Mutating a minibinder against a polyketide cyclase

The starting design is a 63-residue minibinder that lays its second helix along a largely hydrophobic patch of its target, a polyketide cyclase from Pseudonocardiaceae.

Target sequence: MVDVTRSFDVAAPPERVLDYLKNFANAEEWDPGTVSCEPLVEGPVEVGSRWRNVSKIAGIETELTYELTRLEPGRVVFVGRNDTATSTDDIGVTAANGSGTTITYHATIEFSGAAKLAAPLTKIVFEKVGADTEKSLVQVFGAPA

Starting binder: SKYIIRILKEKIKATKVTIKTIKRKVREAKENGESKQLQKDLKIIYLVLIMAVNVLKEELANQ

Here is the predicted structure of the unmutated complex.
Amino acid sequence: MVDVTRSFDVAAPPERVLDYLKNFANAEEWDPGTVSCEPLVEGPVEVGSRWRNVSKIAGIETELTYELTRLEPGRVVFVGRNDTATSTDDIGVTAANGSGTTITYHATIEFSGAAKLAAPLTKIVFEKVGADTEKSLVQVFGAPA
Amino acid sequence: SKYIIRILKEKIKATKVTIKTIKRKVREAKENGESKQLQKDLKIIYLVLIMAVNVLKEELANQ
């Protein structure tokens, strides 16, 4: 298993941040690698909601089915799966000093089969993806004052 | 520092060697009719290696 964690502040209040992040279709807006993130079930976002996420990196498309597995005040968890990998996005959303929000983004990935050979270098890639995600979410929610 | 630059160059070189090996394994798996799952796994390894070398090169350029 490979994991990375980033913690950073944004200007938007926690309620707005949680409301935006719980809807994984919004990944099309903040995740540069996401080509599409379509809902697979109709209705309001709730635990059990699922999306088909298609990401493209270096000309190669990868598809994962994501499920919202936890939705609590201050926390949202997604689990993405395909034949090769299980991804977990565990996102903490807590009040910062003032009216802003601290986002704690903990991402993990577990590979299966021969793809486990990618694990030693995946950390390097995850650190970069995490940095880009932080920059993108700060743009969406505003930099703190 | 020159220590960090040397480490980055060594990692880039080692990663490039691994990319050549994985590229050959991707080609061989297709030619040999290996399972679709194995072929997909090898392409994912190749993708991760390409992304890793690009991250390392960017980090080196920033030194």

All structures and mutation effects here come from computational prediction, not measurement.

At one end of the interface, binder Asp41 hydrogen-bonds to the backbone of target Ala114. In the middle, binder Val48, Leu49 and Ala52 surround target Leu121, while binder Met51 reaches target Ile57 and Val125. At the far end, binder Glu58 forms a salt bridge with target Lys128. Each mutant is made from and compared with the current lead, initially this design. Mutations are always in the binder, on its second helix unless noted.

Ile45 touches target Ala115, and Leu47 touches target Ile60. With valine in place of Ile45 and lysine in place of Leu47, would the complex be more or less stable?

Prediction: More stable, and this becomes the current lead. Val45 keeps target Ala115 and adds Leu117. Lys47 still lies against target Ile60, plausibly using its hydrocarbon stem while its charge stays in water. The pairing leaves the credit uncertain.

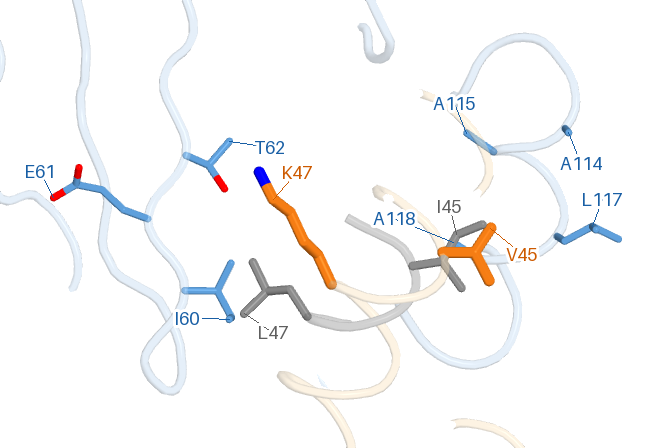
Valine in place of Ile45 and lysine in place of Leu47, with old side chains gray, new ones orange, and target residues, including Ile60, Ala115 and Leu117, blue. Each close-up shows one of several predicted models, with close polar atoms joined by dashes; the text counts only contacts that most of the models share.

Lys47 rests on target Ile60, and Met51 now sits among target Ala58, Ile60 and Val125. Does arginine in place of both Lys47 and Met51 make this a weaker binder?

Prediction: Yes, far weaker, so the lead stands. No reliable binding arrangement emerges, leaving no contacts to interpret. One possible cause is the cost of burying a charge in the hydrophobic site that holds Met51.

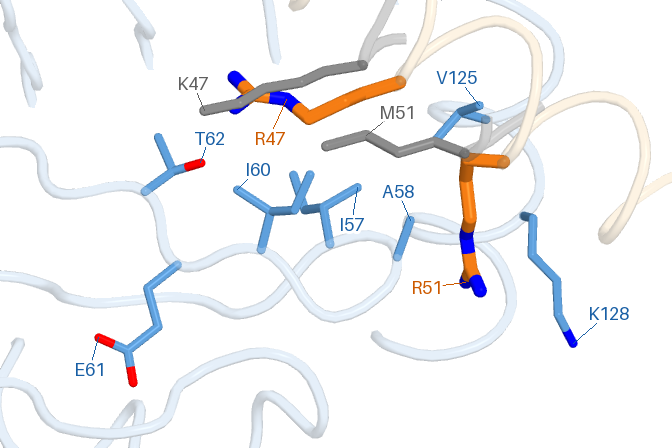
Arginine in place of Lys47 and Met51, with target Ile57, Ala58, Ile60 and Val125.

Leu49 leans on target Leu121. Does alanine in place of Leu49 improve binding?

Prediction: Yes, a large improvement, and the mutation is carried forward. Ala49 only grazes target Leu121, while binder Ala52 regains its starting contact with that residue. The smaller side chain probably relieves crowding and lets the helix settle.

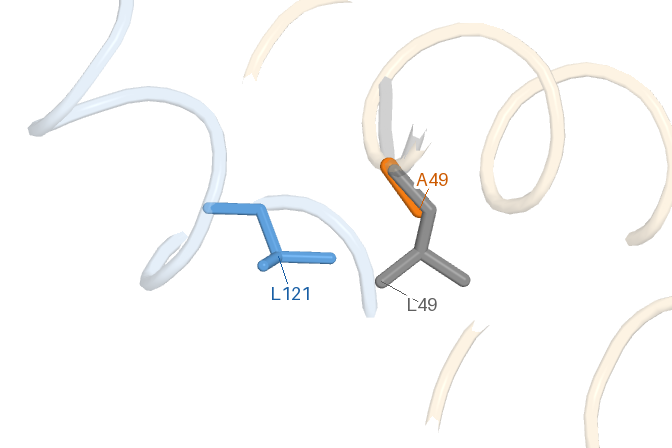
Alanine in place of Leu49, beside target Leu121.

Ile50 contacts target Ile60, and Val55 contacts target Ile124 and Lys128. What happens to binding with leucine in place of Ile50 and isoleucine in place of Val55?

Prediction: It likely stays put, and the lead is unchanged. Leu50 keeps the same partner, and Ile55 adds target Ala58 and Val125. Both swaps preserve hydrophobic character, which may be all these positions need.

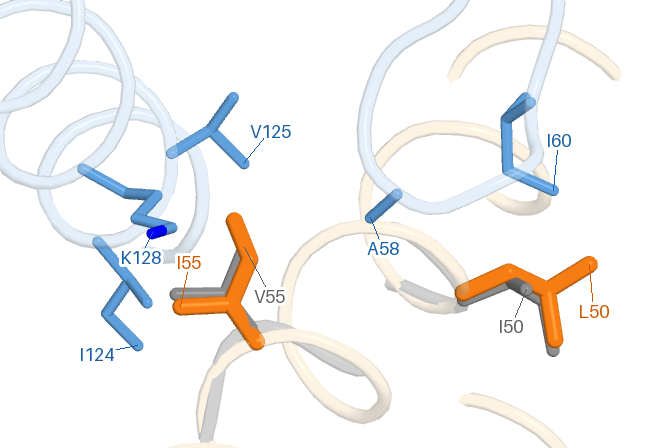
Leucine in place of Ile50 and isoleucine in place of Val55, with target Ile60, Ile124 and Lys128.

Ala49 grazes target Leu121, and Ala52 fits against target Leu121 and Ile124. Do arginine in place of Ala49 and glutamate in place of Ala52 raise, lower or preserve binding?

Prediction: They lower it sharply, and neither is kept. Arg49 hydrogen-bonds to the backbone of target Leu117 and Pro120, and Glu52 to target Thr122. However, binder Val48 loses target Leu121 and Thr122, and binder Met51 loses target Ile60. The new bonds apparently cannot repay the cost of pushing charged groups into a close hydrophobic fit.

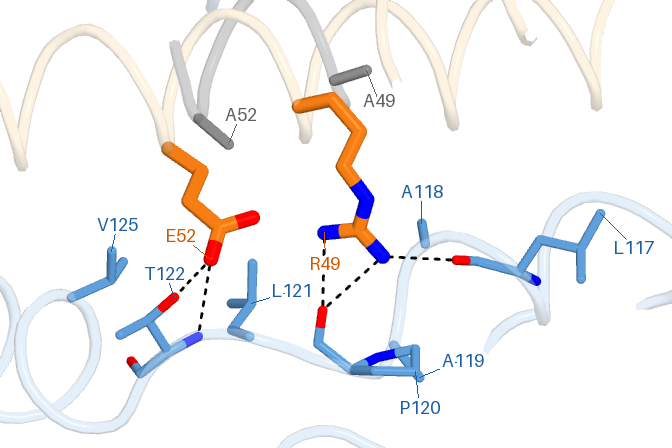
Arginine in place of Ala49 and glutamate in place of Ala52, with target Leu117, Pro120, Leu121 and Thr122.

Ile22, on the first helix, has no consistent target contact, while Ile44 touches target Thr84 and Ala115. With phenylalanine in place of Ile22 and alanine in place of Ile44, would the complex be more or less stable?

Prediction: More stable, and both join the current lead. Phe22 reaches target Leu117, Ala44 retains target Thr84, and binder Gln37 gains a hydrogen bond to the backbone of target Asp83. The ring's reach, a closer approach allowed by alanine, or both could be responsible.

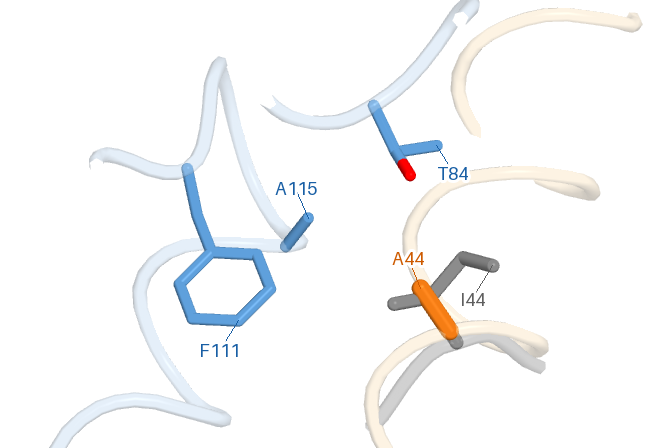
Alanine in place of Ile44, with target Thr84, Phe111 and Ala115.

Asp41 touches target Ala114 and Ala115, hydrogen-bonding to the former's backbone, while Glu58 now only brushes target Lys128. Do asparagine in place of Asp41 and leucine in place of Glu58 weaken binding?

Prediction: No, binding is essentially unchanged, and the lead stays. Asn41 keeps both alanine contacts and hydrogen-bonds to target Ser112 instead, while Leu58 remains marginal. Neither negative charge appears essential.

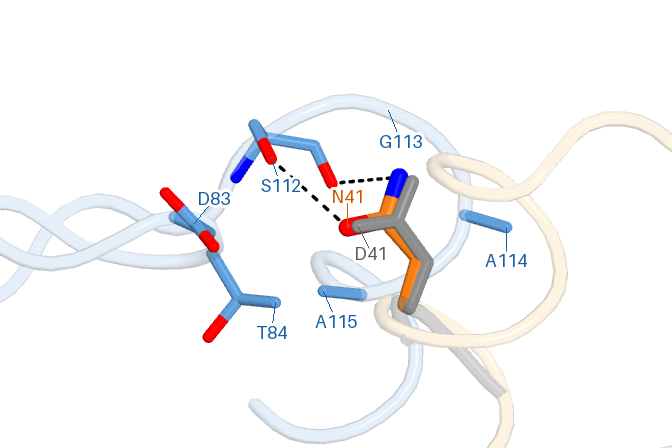
Asparagine in place of Asp41, with target Ser112, Ala114 and Ala115.

Asp41 bonds to the backbone of target Ala114, and Met51 nestles among target Ile57, Ala58, Ile60 and Val125. Is the mutant with leucine in place of Asp41 and valine in place of Met51 an improvement?

Prediction: No, a large regression, and it is set aside. Leu41 loses the hydrogen bond, and Val51 misses target Ile57 and Ile60. The binder shifts, separating its Phe22 from target Leu117 and its Gln37 and Lys40 from target Asp83. Losing either the polar anchor or methionine's reach could unseat it.

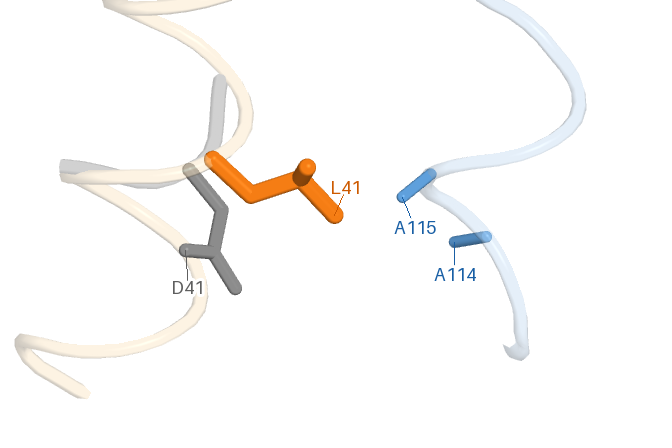
Leucine in place of Asp41 near target Ala114 and Ala115, with the old binder overlaid on the new pose.

Leu42 skims target Ala114, and Met51 spans the space from target Ile57, Ala58 and Ile60 to Val125. What happens to binding with glutamate in place of Leu42 and tryptophan in place of Met51?

Prediction: It likely goes down, so the lead holds. Glu42 finds no lasting partner, and Trp51 keeps only target Ile57 and Val125. Binder Lys47 gains a hydrogen bond to the backbone of target Glu61, but binder Asn54 loses one to target Ala58. The rigid ring probably fits less well than flexible methionine.

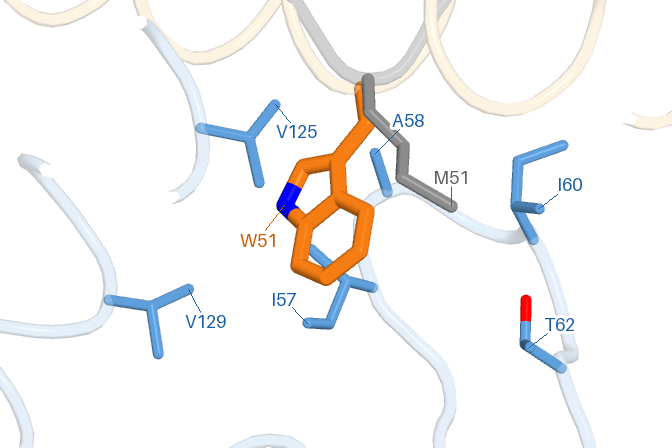
Tryptophan in place of Met51, with target Ile57, Ala58, Ile60 and Val125.

Leu56 lies against target Ile124. Does valine in place of Leu56 raise, lower or preserve binding?

Prediction: It preserves binding without replacing the lead. The shorter Val56 scarcely reaches target Ile124, suggesting that this edge contact contributes little.

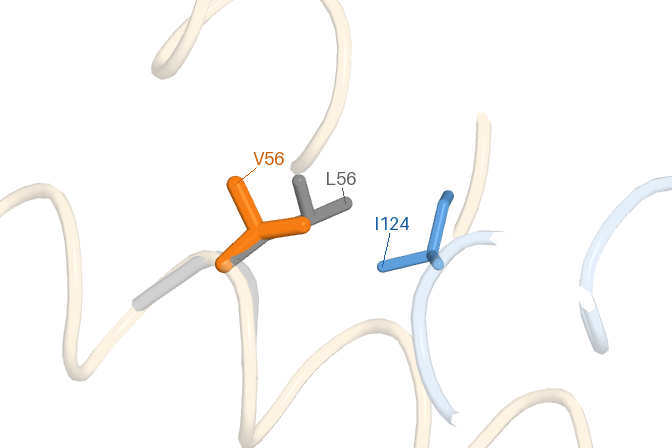
Valine in place of Leu56, beside target Ile124.

Ala44 touches target Thr84, and Val55 touches target Ile124 and Lys128. With valine in place of Ala44 and isoleucine in place of Val55, would the complex be more or less stable?

Prediction: About equally stable, so neither is adopted. Val44 adds target Phe111 and Ala115, and Ile55 again adds target Ala58 and Val125. Binder Lys40 and Asn54 lose their packing against target Asp83 and Ala58, respectively, so gains and losses may cancel.

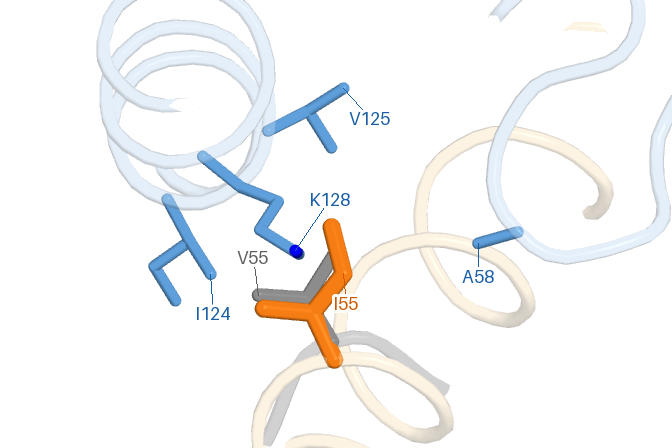
Isoleucine in place of Val55, with target Ala58, Ile124, Val125 and Lys128.

Lys47 meets target Ile60, and Ala52 meets target Leu121 and Ile124. Do threonine in place of Lys47 and leucine in place of Ala52 make a weaker binder?

Prediction: No, binding is about the same, and the lead remains. Thr47 hardly reaches target Ile60, Leu52 adds target Val125, and binder Val55 trades target Ile124 for Val125. Position 52 seems to have room for a larger hydrophobic group.

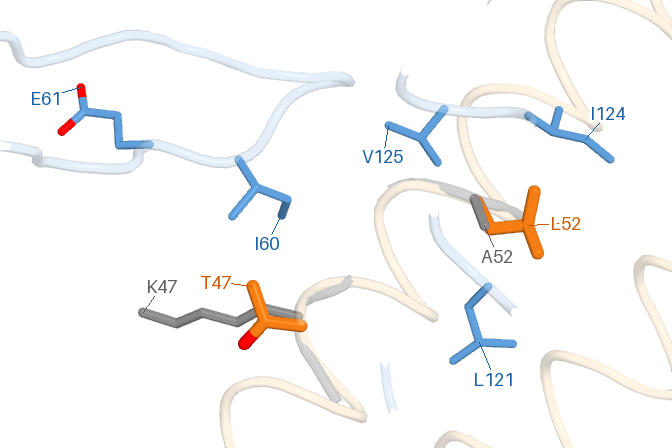
Threonine in place of Lys47 and leucine in place of Ala52, with target Ile60, Leu121, Ile124 and Val125.

Val45 sits against target Ala115, Leu117 and Ala118. Does isoleucine in place of Val45 improve binding?

Prediction: No, it is neither better nor worse, and valine stays. Ile45 has the same partners, although binder Phe22 loses target Leu117. This hints that Lys47 mattered more in the first mutant, but the surrounding sequence has since changed.

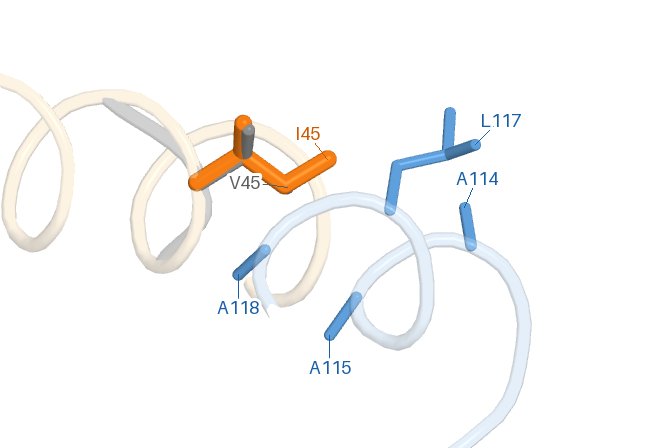
Isoleucine in place of Val45, with target Ala115, Leu117 and Ala118.

Gln37 hydrogen-bonds to the backbone of target Asp83, and Ala44 contacts target Thr84. What happens to binding with tyrosine in place of both Gln37 and Ala44?

Prediction: It likely goes down, and the mutant is dropped. Tyr37 makes no consistent contact, while Tyr44 adds target Phe111 and Ala118. Farther along, binder Asn54 loses its packing against target Ala58. The missing hydrogen bond or a ring wedged beneath the helix could explain the decline.

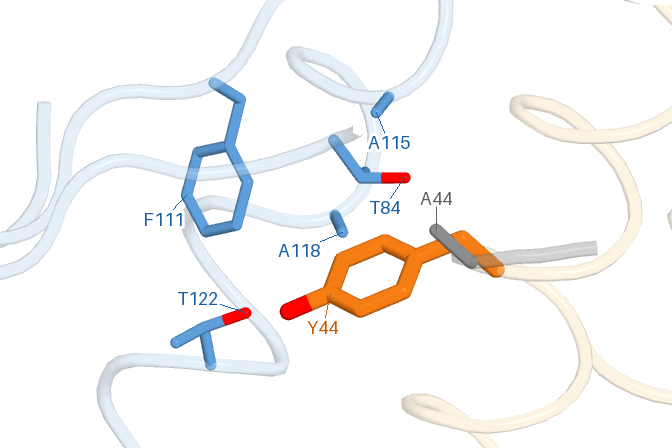
Tyrosine in place of Ala44, with target Thr84, Phe111 and Ala118.

Leu42 makes only glancing contact with target Ala114. Does methionine in place of Leu42 raise, lower or preserve binding?

Prediction: It preserves binding, leaving the lead as it is. Met42 rests more fully on target Ala114, but the contact is probably too peripheral to matter.

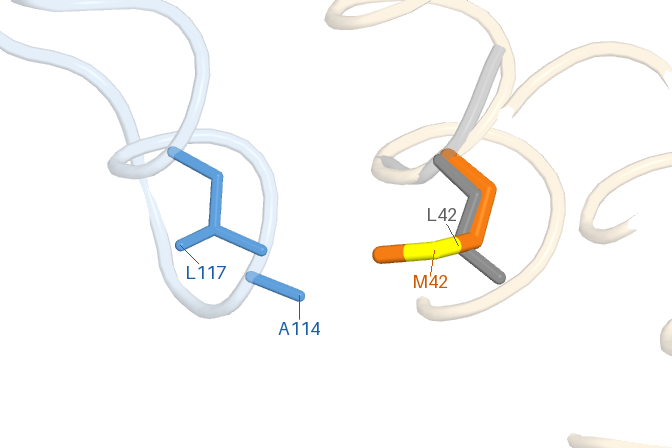
Methionine in place of Leu42, with target Ala114 and Leu117.

Val45 contacts target Ala115, Leu117 and Ala118, and Met51 contacts target Ile57, Ala58, Ile60 and Val125. With lysine in place of Val45 and serine in place of Met51, would the complex be more or less stable?

Prediction: Far less stable, and neither is kept. Lys45 loses target Leu117. Ser51 hydrogen-bonds to the backbone of target Ile57 but retains packing only with target Val125. Polar side chains likely serve these hydrophobic sites poorly, though their separate effects are unknown.

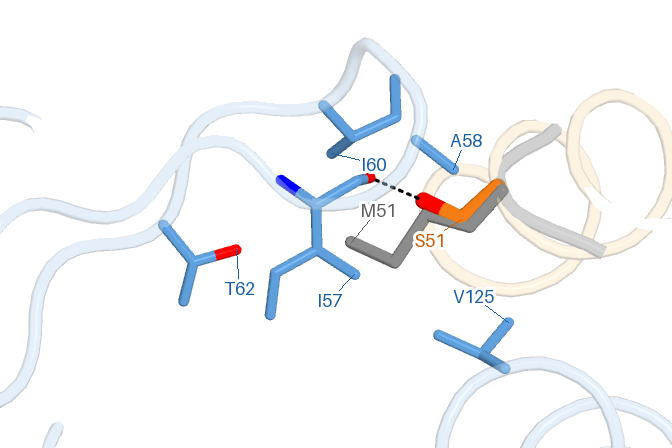
Serine in place of Met51, with target Ile57, Ala58, Ile60 and Val125.

Leu38 brushes target Ala114, and Lys40 forms a salt bridge with target Asp83. Do glutamate in place of Leu38 and arginine in place of Lys40 weaken binding?

Prediction: No, binding is much the same, and the lead stands. Glu38 stays at the fringe and Arg40 keeps the salt bridge, so either positive side chain seems to serve.

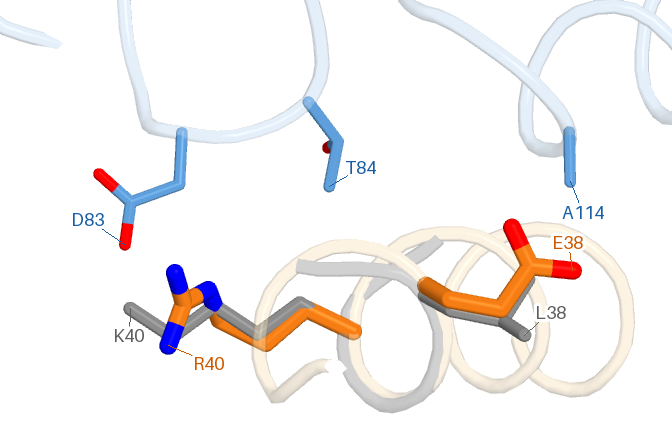
Glutamate in place of Leu38 and arginine in place of Lys40, with target Asp83, Thr84 and Ala114.

The best design overall carries Phe22, Ala44, Val45, Lys47 and Ala49, and is predicted to bind far better than the start, with a confidently modelled interface.

Final binder: SKYIIRILKEKIKATKVTIKTFKRKVREAKENGESKQLQKDLKAVYKVAIMAVNVLKEELANQ

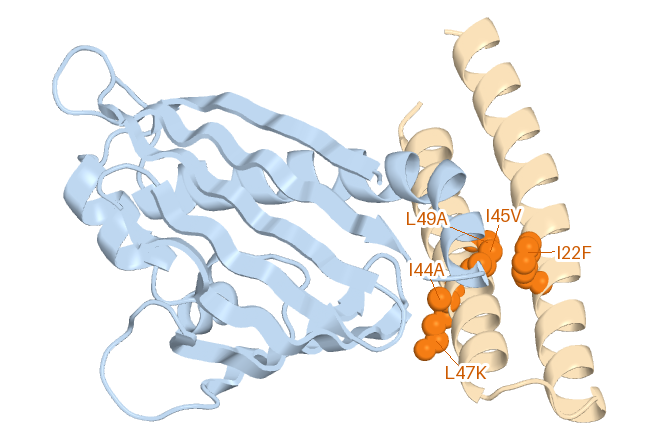
The final complex, with the target pale blue, the binder pale orange, and side chains that differ from the start as orange spheres.

What does this target want from a binder? The predictions favor a closely fitting hydrophobic face, with binder Val45, Val48, Ala52 and Val55 following the target helix from Ala115 to Lys128. Alanine at binder position 49, beside target Leu121, gives the only gain traced to a single mutation. Methionine is favored at binder position 51, bridging target Ile57, Ala58, Ile60 and Val125. Every mutant replacing it fares worse, although each also carries another mutation.

Around this core, the predictions favor binder Phe22 against target Leu117, together with a small residue at binder position 44. They also support keeping a hydrogen-bonding aspartate or asparagine at binder position 41, and binder Gln37 and a positive residue at 40 facing target Asp83. Binder positions 38, 56 and 58 appear more forgiving. The changes to avoid, judging from paired mutations, are charges at binder positions 45, 49, 51 and 52, large rings at 44 and 51, and short side chains at 51. Extra contacts alone do not reliably improve predicted binding.